An exposed tryptophan, set among helices rich in glutamate and arginine, marks this site on a ClbS/DfsB family four-helix bundle protein from Actinomycetota. Every structure and binding change described here comes from a computational model, not from observation.

Target sequence: MGIPSRQEALAILHEGQEALDSLVEQLSPTDLARPATIGGGDWSAKDLIGHMAFCEEIALVTIEAWLRGERPPIEETFTAGETDEQNAWNQERKQSWSLDRVRGESAATHRQLVAAIEGMTDQEWTSRRPFEGDDAHEDLGTELGDVLGAPDRPFGHAFAHLPDLEAYARSVASR

Starting 76-residue minibinder: DRYELLIIRFPYKKNGSYFYLVTVRDLDDPDGPVDVAYSDDLDELEEALLEEFGDDPDLREFIREVFEEFEEEELR

The binder lays three strands across the target's helices. Substitutions are always in the binder, target residues are labelled as such, and each design is built from the running best, initially the starting sequence.

Binder R9 grazes target W89 and R93, while binder Y38 rests on target E64, A65, R68 and P73 and hydrogen-bonds to E70. How does R9L with Y38K compare with the running best in affinity?

Prediction: It outperforms the start and becomes the running best. L9 packs against target W89, and K38 forms salt bridges with target E64 and E70. Either the hydrophobic contact or the charge pairing could be responsible.

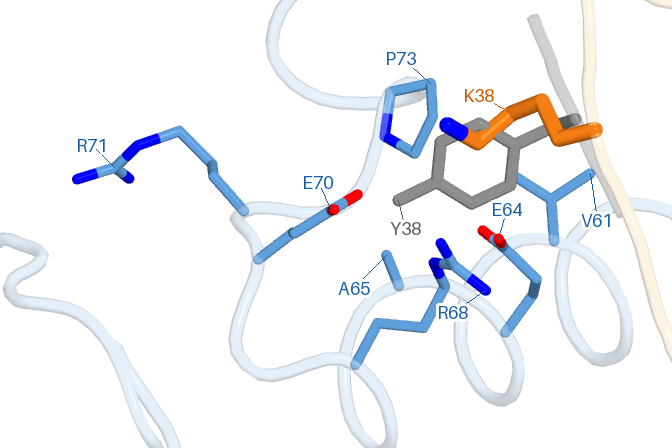
Y38K, with the old side chain gray, the new one orange, and target residues including E64 and E70 blue. In every panel, a dashed line is a polar contact in that particular model; a bond that most other predictions lack is treated as absent in the text.

Binder P33 brushes target G119, and binder K38 pairs with target E64 and E70. Does P33Y with K38I weaken binding?

Prediction: Yes, it does. Y33 finds no lasting contact, and I38 touches target V61 and E64 without salt bridges, whose loss is the likelier cause.

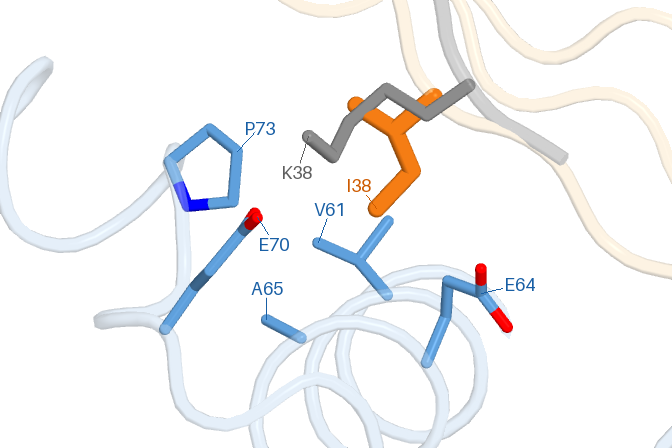
K38I beside target V61, E64 and E70.

Binder F19 covers target V61 and P73, while binder R76 has no stable partner. Should F19K with R76N be avoided?

Prediction: Yes, expected binding drops sharply, and no reliable bound arrangement emerges. Placing a charge on a hydrophobic patch is the probable fault, though neither substitution is tested alone.

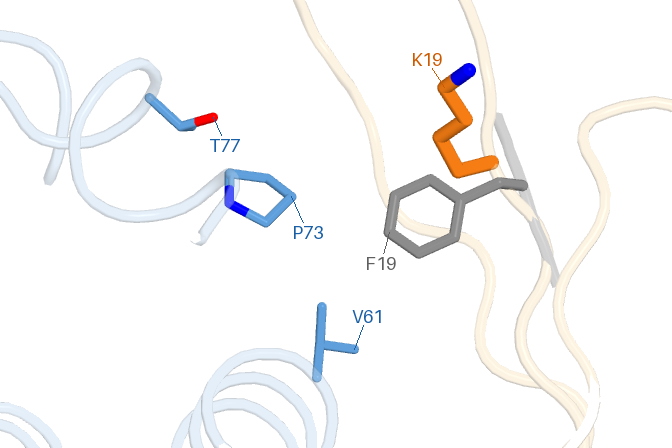
F19K beside target V61, P73 and T77.

Binder L6 nestles against target A108, T109 and Q112. True or false: L6M changes binding very little.

Prediction: False; modelled binding deteriorates. M6 touches the same residues, so the contacts do not explain the loss. Branched, less flexible leucine may simply fit better.

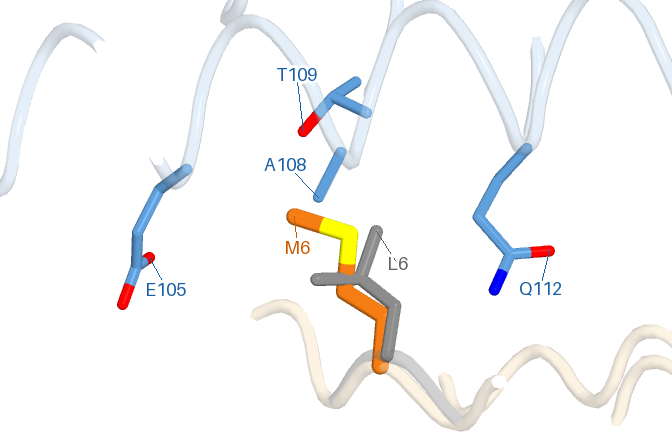
L6M beside target A108, T109 and Q112.

Binder P11 meets target W89 and makes a backbone hydrogen bond with T77; binder V36 leans on target E64. Imagine a design differing only by P11A and V36E. How would its affinity compare?

Prediction: Much lower, with no dependable placement on the target. E36 may repel target E64, and losing proline may loosen the first strand.

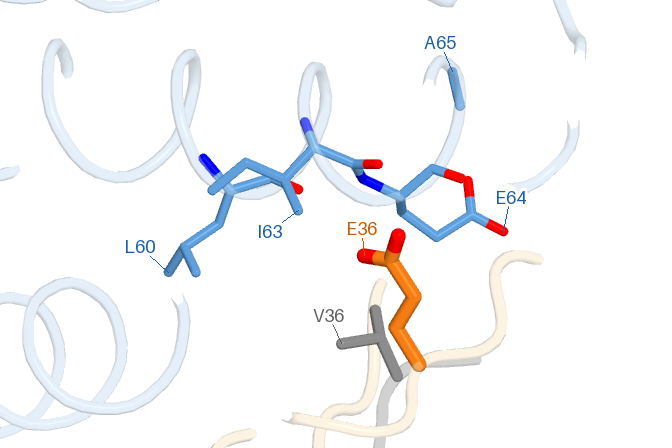
V36E, laid onto the running best's pose, near target L60 and E64.

Binder I8 touches target E57, binder F19 covers target V61 and P73, and binder E74 pairs with target R93 and R101. How does a design with I8V, F19M and E74L compare?

Prediction: It falls far short of the running best and cannot be placed with confidence. Reduced packing and forfeited salt bridges could both contribute.

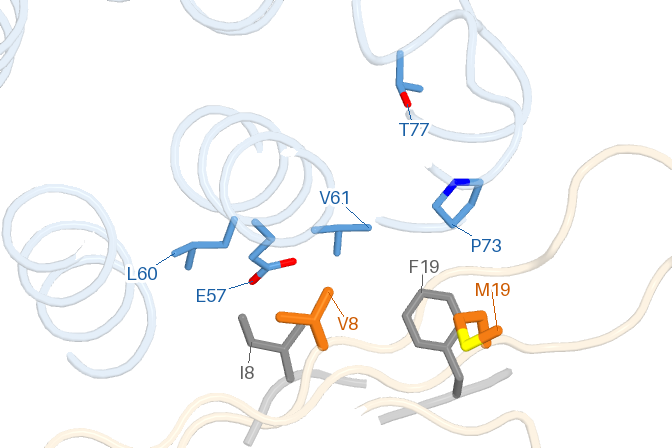
I8V and F19M near target E57, V61 and P73.

Binder K38 bridges target E64 and E70 and touches P73. Does K38E weaken binding?

Prediction: Yes, severely, leaving no convincing complex. The reversed charge would face both target glutamates, so repulsion is the natural inference.

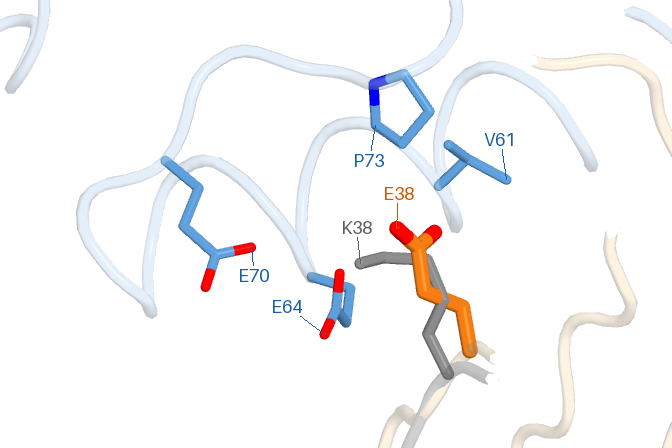
K38E, laid onto the running best's pose, near target E64 and E70.

Binder T23 sits against target L60 and Q112, hydrogen-bonding to the latter. Should T23S be avoided?

Prediction: Yes, computed binding drops. S23 still hydrogen-bonds to target Q112 but loses the packing, and binder L21 parts from target L60. Threonine's methyl group apparently fills useful space.

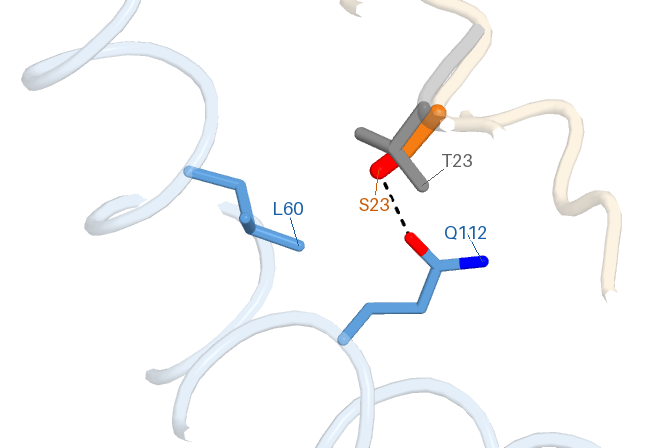
T23S beside target L60 and Q112.

Binder Y12 only skims target E76 and T77. True or false: Y12D changes binding very little.

Prediction: False; modelled binding improves, and Y12D is carried forward. D12 holds no steady contact, so the benefit may be indirect: neighbouring binder K13 gains a salt bridge with target E85.

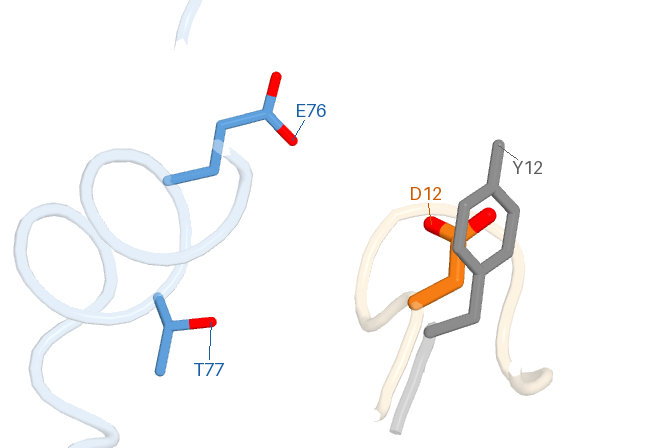
Y12D near target E76 and T77.

Binder Y18 packs against and hydrogen-bonds to target W89; binder R25 lies on target Q112 and A115, near the like charge of R111. Imagine adding only Y18A and R25Y. How would affinity compare?

Prediction: Far lower. Y25 keeps the packing, but A18 loses target W89. Uncovering the tryptophan is a plausible cause, though not an isolated one.

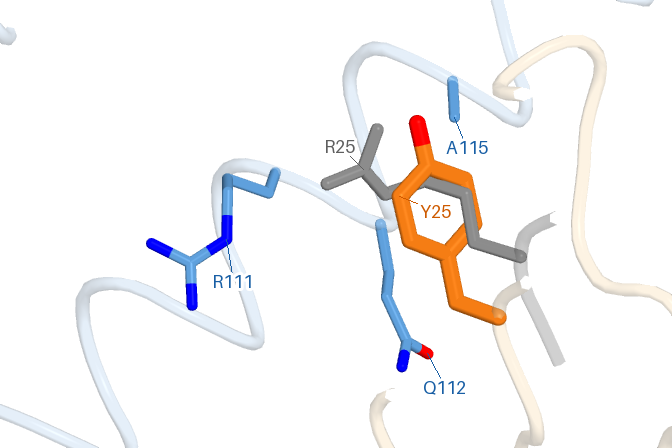
R25Y beside target R111, Q112 and A115.

Binder F10 tucks against target F54, I58 and V61, and binder R25 against target Q112 and A115. How does F10L with R25F compare with the running best?

Prediction: It falls well short. L10 keeps its neighbours and adds target E57 and I74, while F25 adds packing against target R111, so these contacts do not explain the large loss. Aromatic shape at position 10 may matter, as may the lost bridge from binder K13 to target E85.

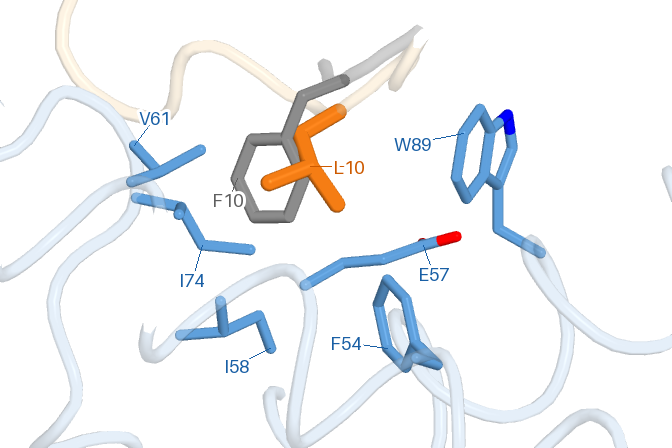
F10L among target F54, I58, V61 and I74.

Binder L9 rests on target W89 and R93, and binder F19 on target V61 and P73. Does L9K with F19W weaken binding?

Prediction: Yes, greatly. W19 keeps the same partners, but K9 hardly reaches its own, and binder E74 loses its bridge to target R93. Lysine may be repelled by that arginine, or tryptophan may be too bulky.

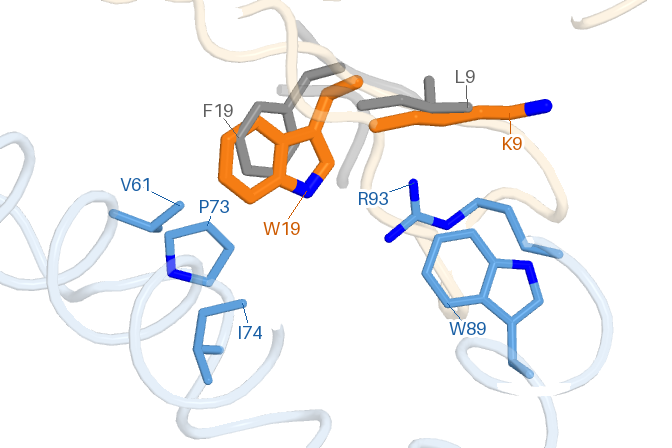
F19W and L9K near target V61, P73, W89 and R93.

Binder K38 still pairs with target E64 and E70. Should K38Y, which restores the starting residue, be avoided?

Prediction: Yes, expected binding drops. Y38 spreads over target V61, E64, A65, R68 and P73 and hydrogen-bonds to E70. This lone substitution suggests that complementary charge is worth more here than broad contact.

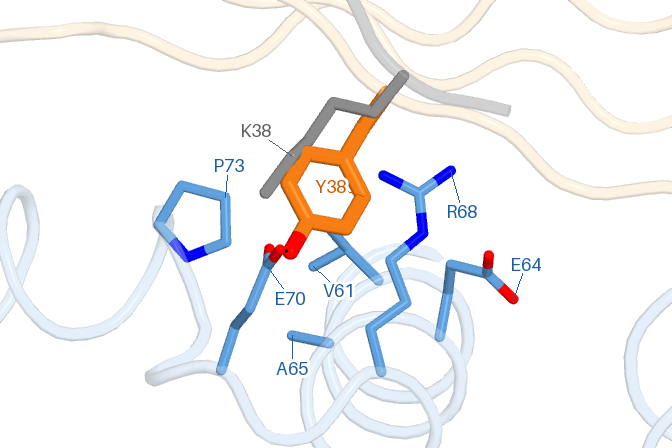
K38Y beside target E64, R68, E70 and P73.

Binder I8 touches target E57 and L60, while binder K38 and E74 form salt bridges with target glutamates and arginines, respectively. True or false: combining I8V, K38Y and E74Y changes binding very little.

Prediction: False; computed binding deteriorates steeply. V8 loses target L60, Y38 again gives up its bridges, and Y74 lies on target W97 and R101, hydrogen-bonding to the latter. The loss exceeds that of K38Y alone, implicating I8V, E74Y or both.

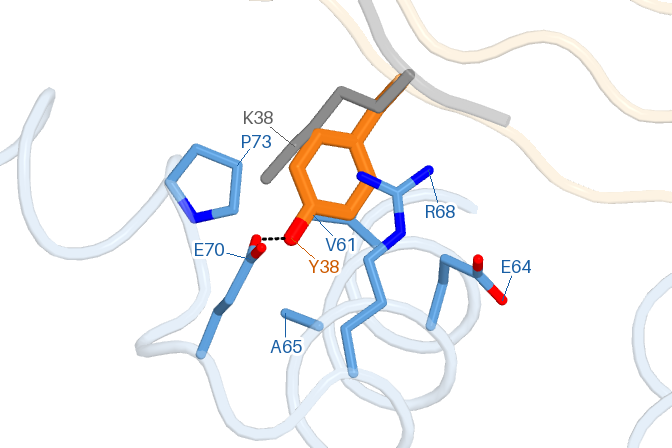
K38Y in this design, near target E64, A65, R68 and E70.

Binder E4 pairs with target R111 and has a backbone hydrogen bond with Q112. Binder F19 and L21 together cover target L60, V61, E64 and P73. Picture a design with E4M, F19Y and L21Q. How would its affinity compare?

Prediction: Much lower. M4 trades the salt bridge for packing against target Q112 and A115, Y19 keeps only target P73, and Q21 scarcely reaches target V61. Lost charge pairing and a more polar covering for the hydrophobic patch may both hurt.

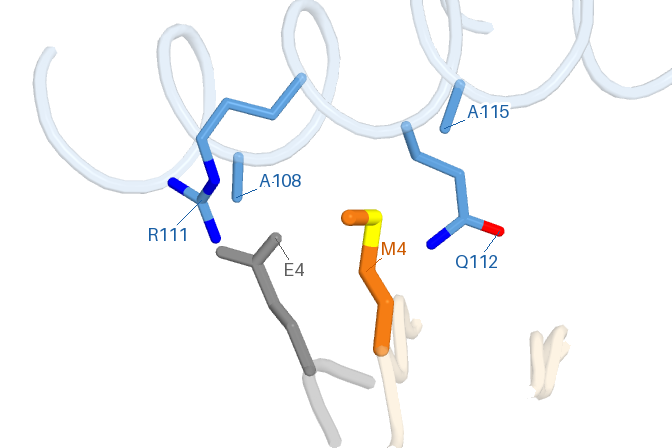
E4M beside target R111, Q112 and A115.

Binder L9 contacts target W89 and R93, and binder R25 contacts target Q112 and A115. How does L9M with R25F compare?

Prediction: It closely matches the running best, which stays unchanged. M9 retains only target R93, while F25 adds packing against target R111, so the effects may cancel. R25F looks tolerable, pointing to F10L as the likelier problem in their earlier pairing.

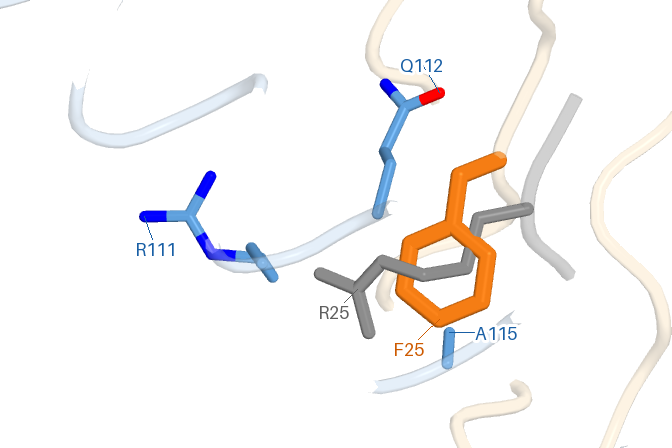
R25F beside target R111, Q112 and A115.

Binder E4 bridges to target R111, binder D31 sits near like-charged target E118, and binder V36 leans on target E64. Does combining E4L, D31Y and V36R weaken binding?

Prediction: Yes, drastically, and no trustworthy complex results. Removing the salt bridge or crowding position 36 could explain it, but the causes cannot be separated.

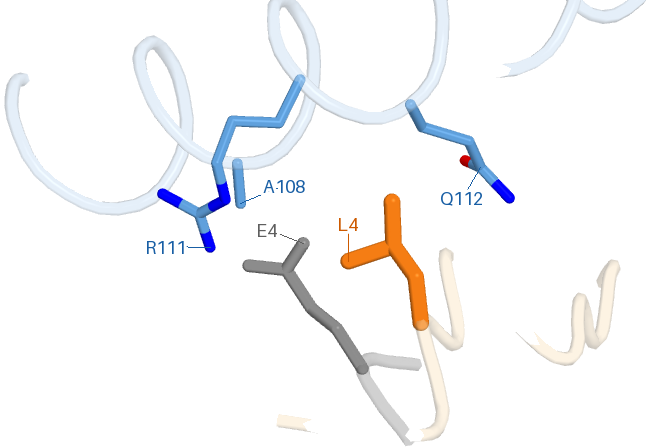
E4L near target A108, R111 and Q112.

Binder L5 grazes target Q112, binder P11 touches target Q86 and W89, and binder K13 pairs with target E82 and E85. Should the combination of L5V, P11Y and K13F be avoided?

Prediction: No, it boosts modelled binding and becomes the running best. V5 remains peripheral, Y11 meets target W89 and makes a backbone hydrogen bond with Q86, and F13 lies across target E85, Q86 and W89. Aromatic packing around the tryptophan plausibly outweighs the lost salt bridges, though no single substitution can be credited.

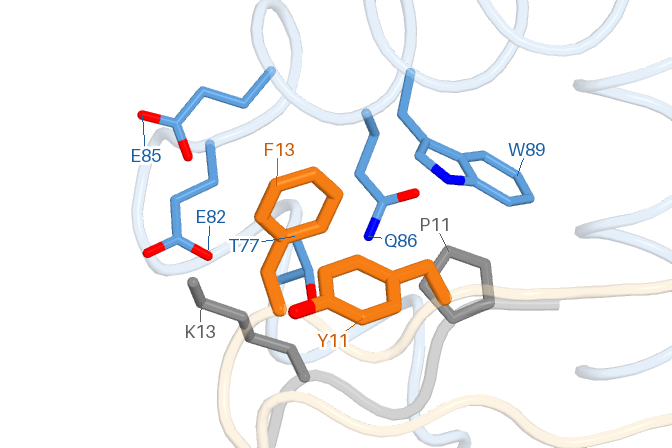
K13F and P11Y near target E82, E85, Q86 and W89.

This last design is the best overall. It carries L5V, R9L, P11Y, Y12D, K13F and Y38K, has a confidently modelled interface, and is predicted to bind far better than the start.

Final sequence: DRYEVLIILFYDFKNGSYFYLVTVRDLDDPDGPVDVAKSDDLDELEEALLEEFGDDPDLREFIREVFEEFEEEELR

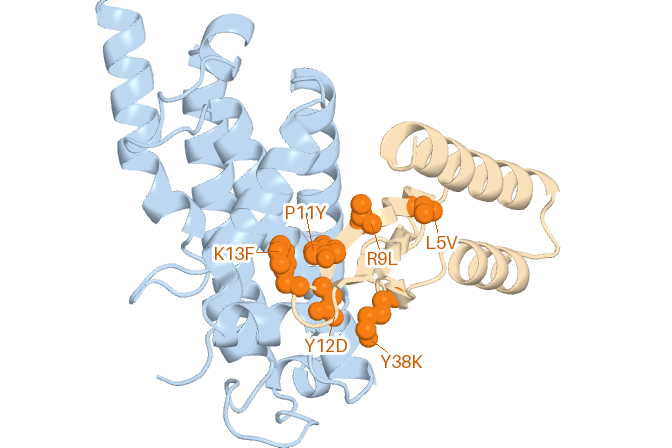
The final complex, with the target pale blue, the binder pale orange, and side chains that differ from the start as orange spheres.

Against this target, the predictions favor hydrophobic and aromatic side chains around target W89, supplied by binder L9, Y11, F13 and Y18. They also favor nonpolar cover from binder I8, F10, F19 and L21 over the patch around target V61, although the evidence for both groups comes from combined substitutions. Near target Q112, single substitutions favor leucine over methionine at binder position 6 and threonine over serine at 23.

Around this packing, the predictions favor complementary charges: most clearly binder K38 against target E64 and E70, and more tentatively binder E4 against target R111 and binder E74 against target R93 and R101. Aspartate is preferred to tyrosine at binder position 12 despite having no steady contact. The predictions argue against acids facing target E64, polar groups over the hydrophobic patch, and trimming side chains that already pack well.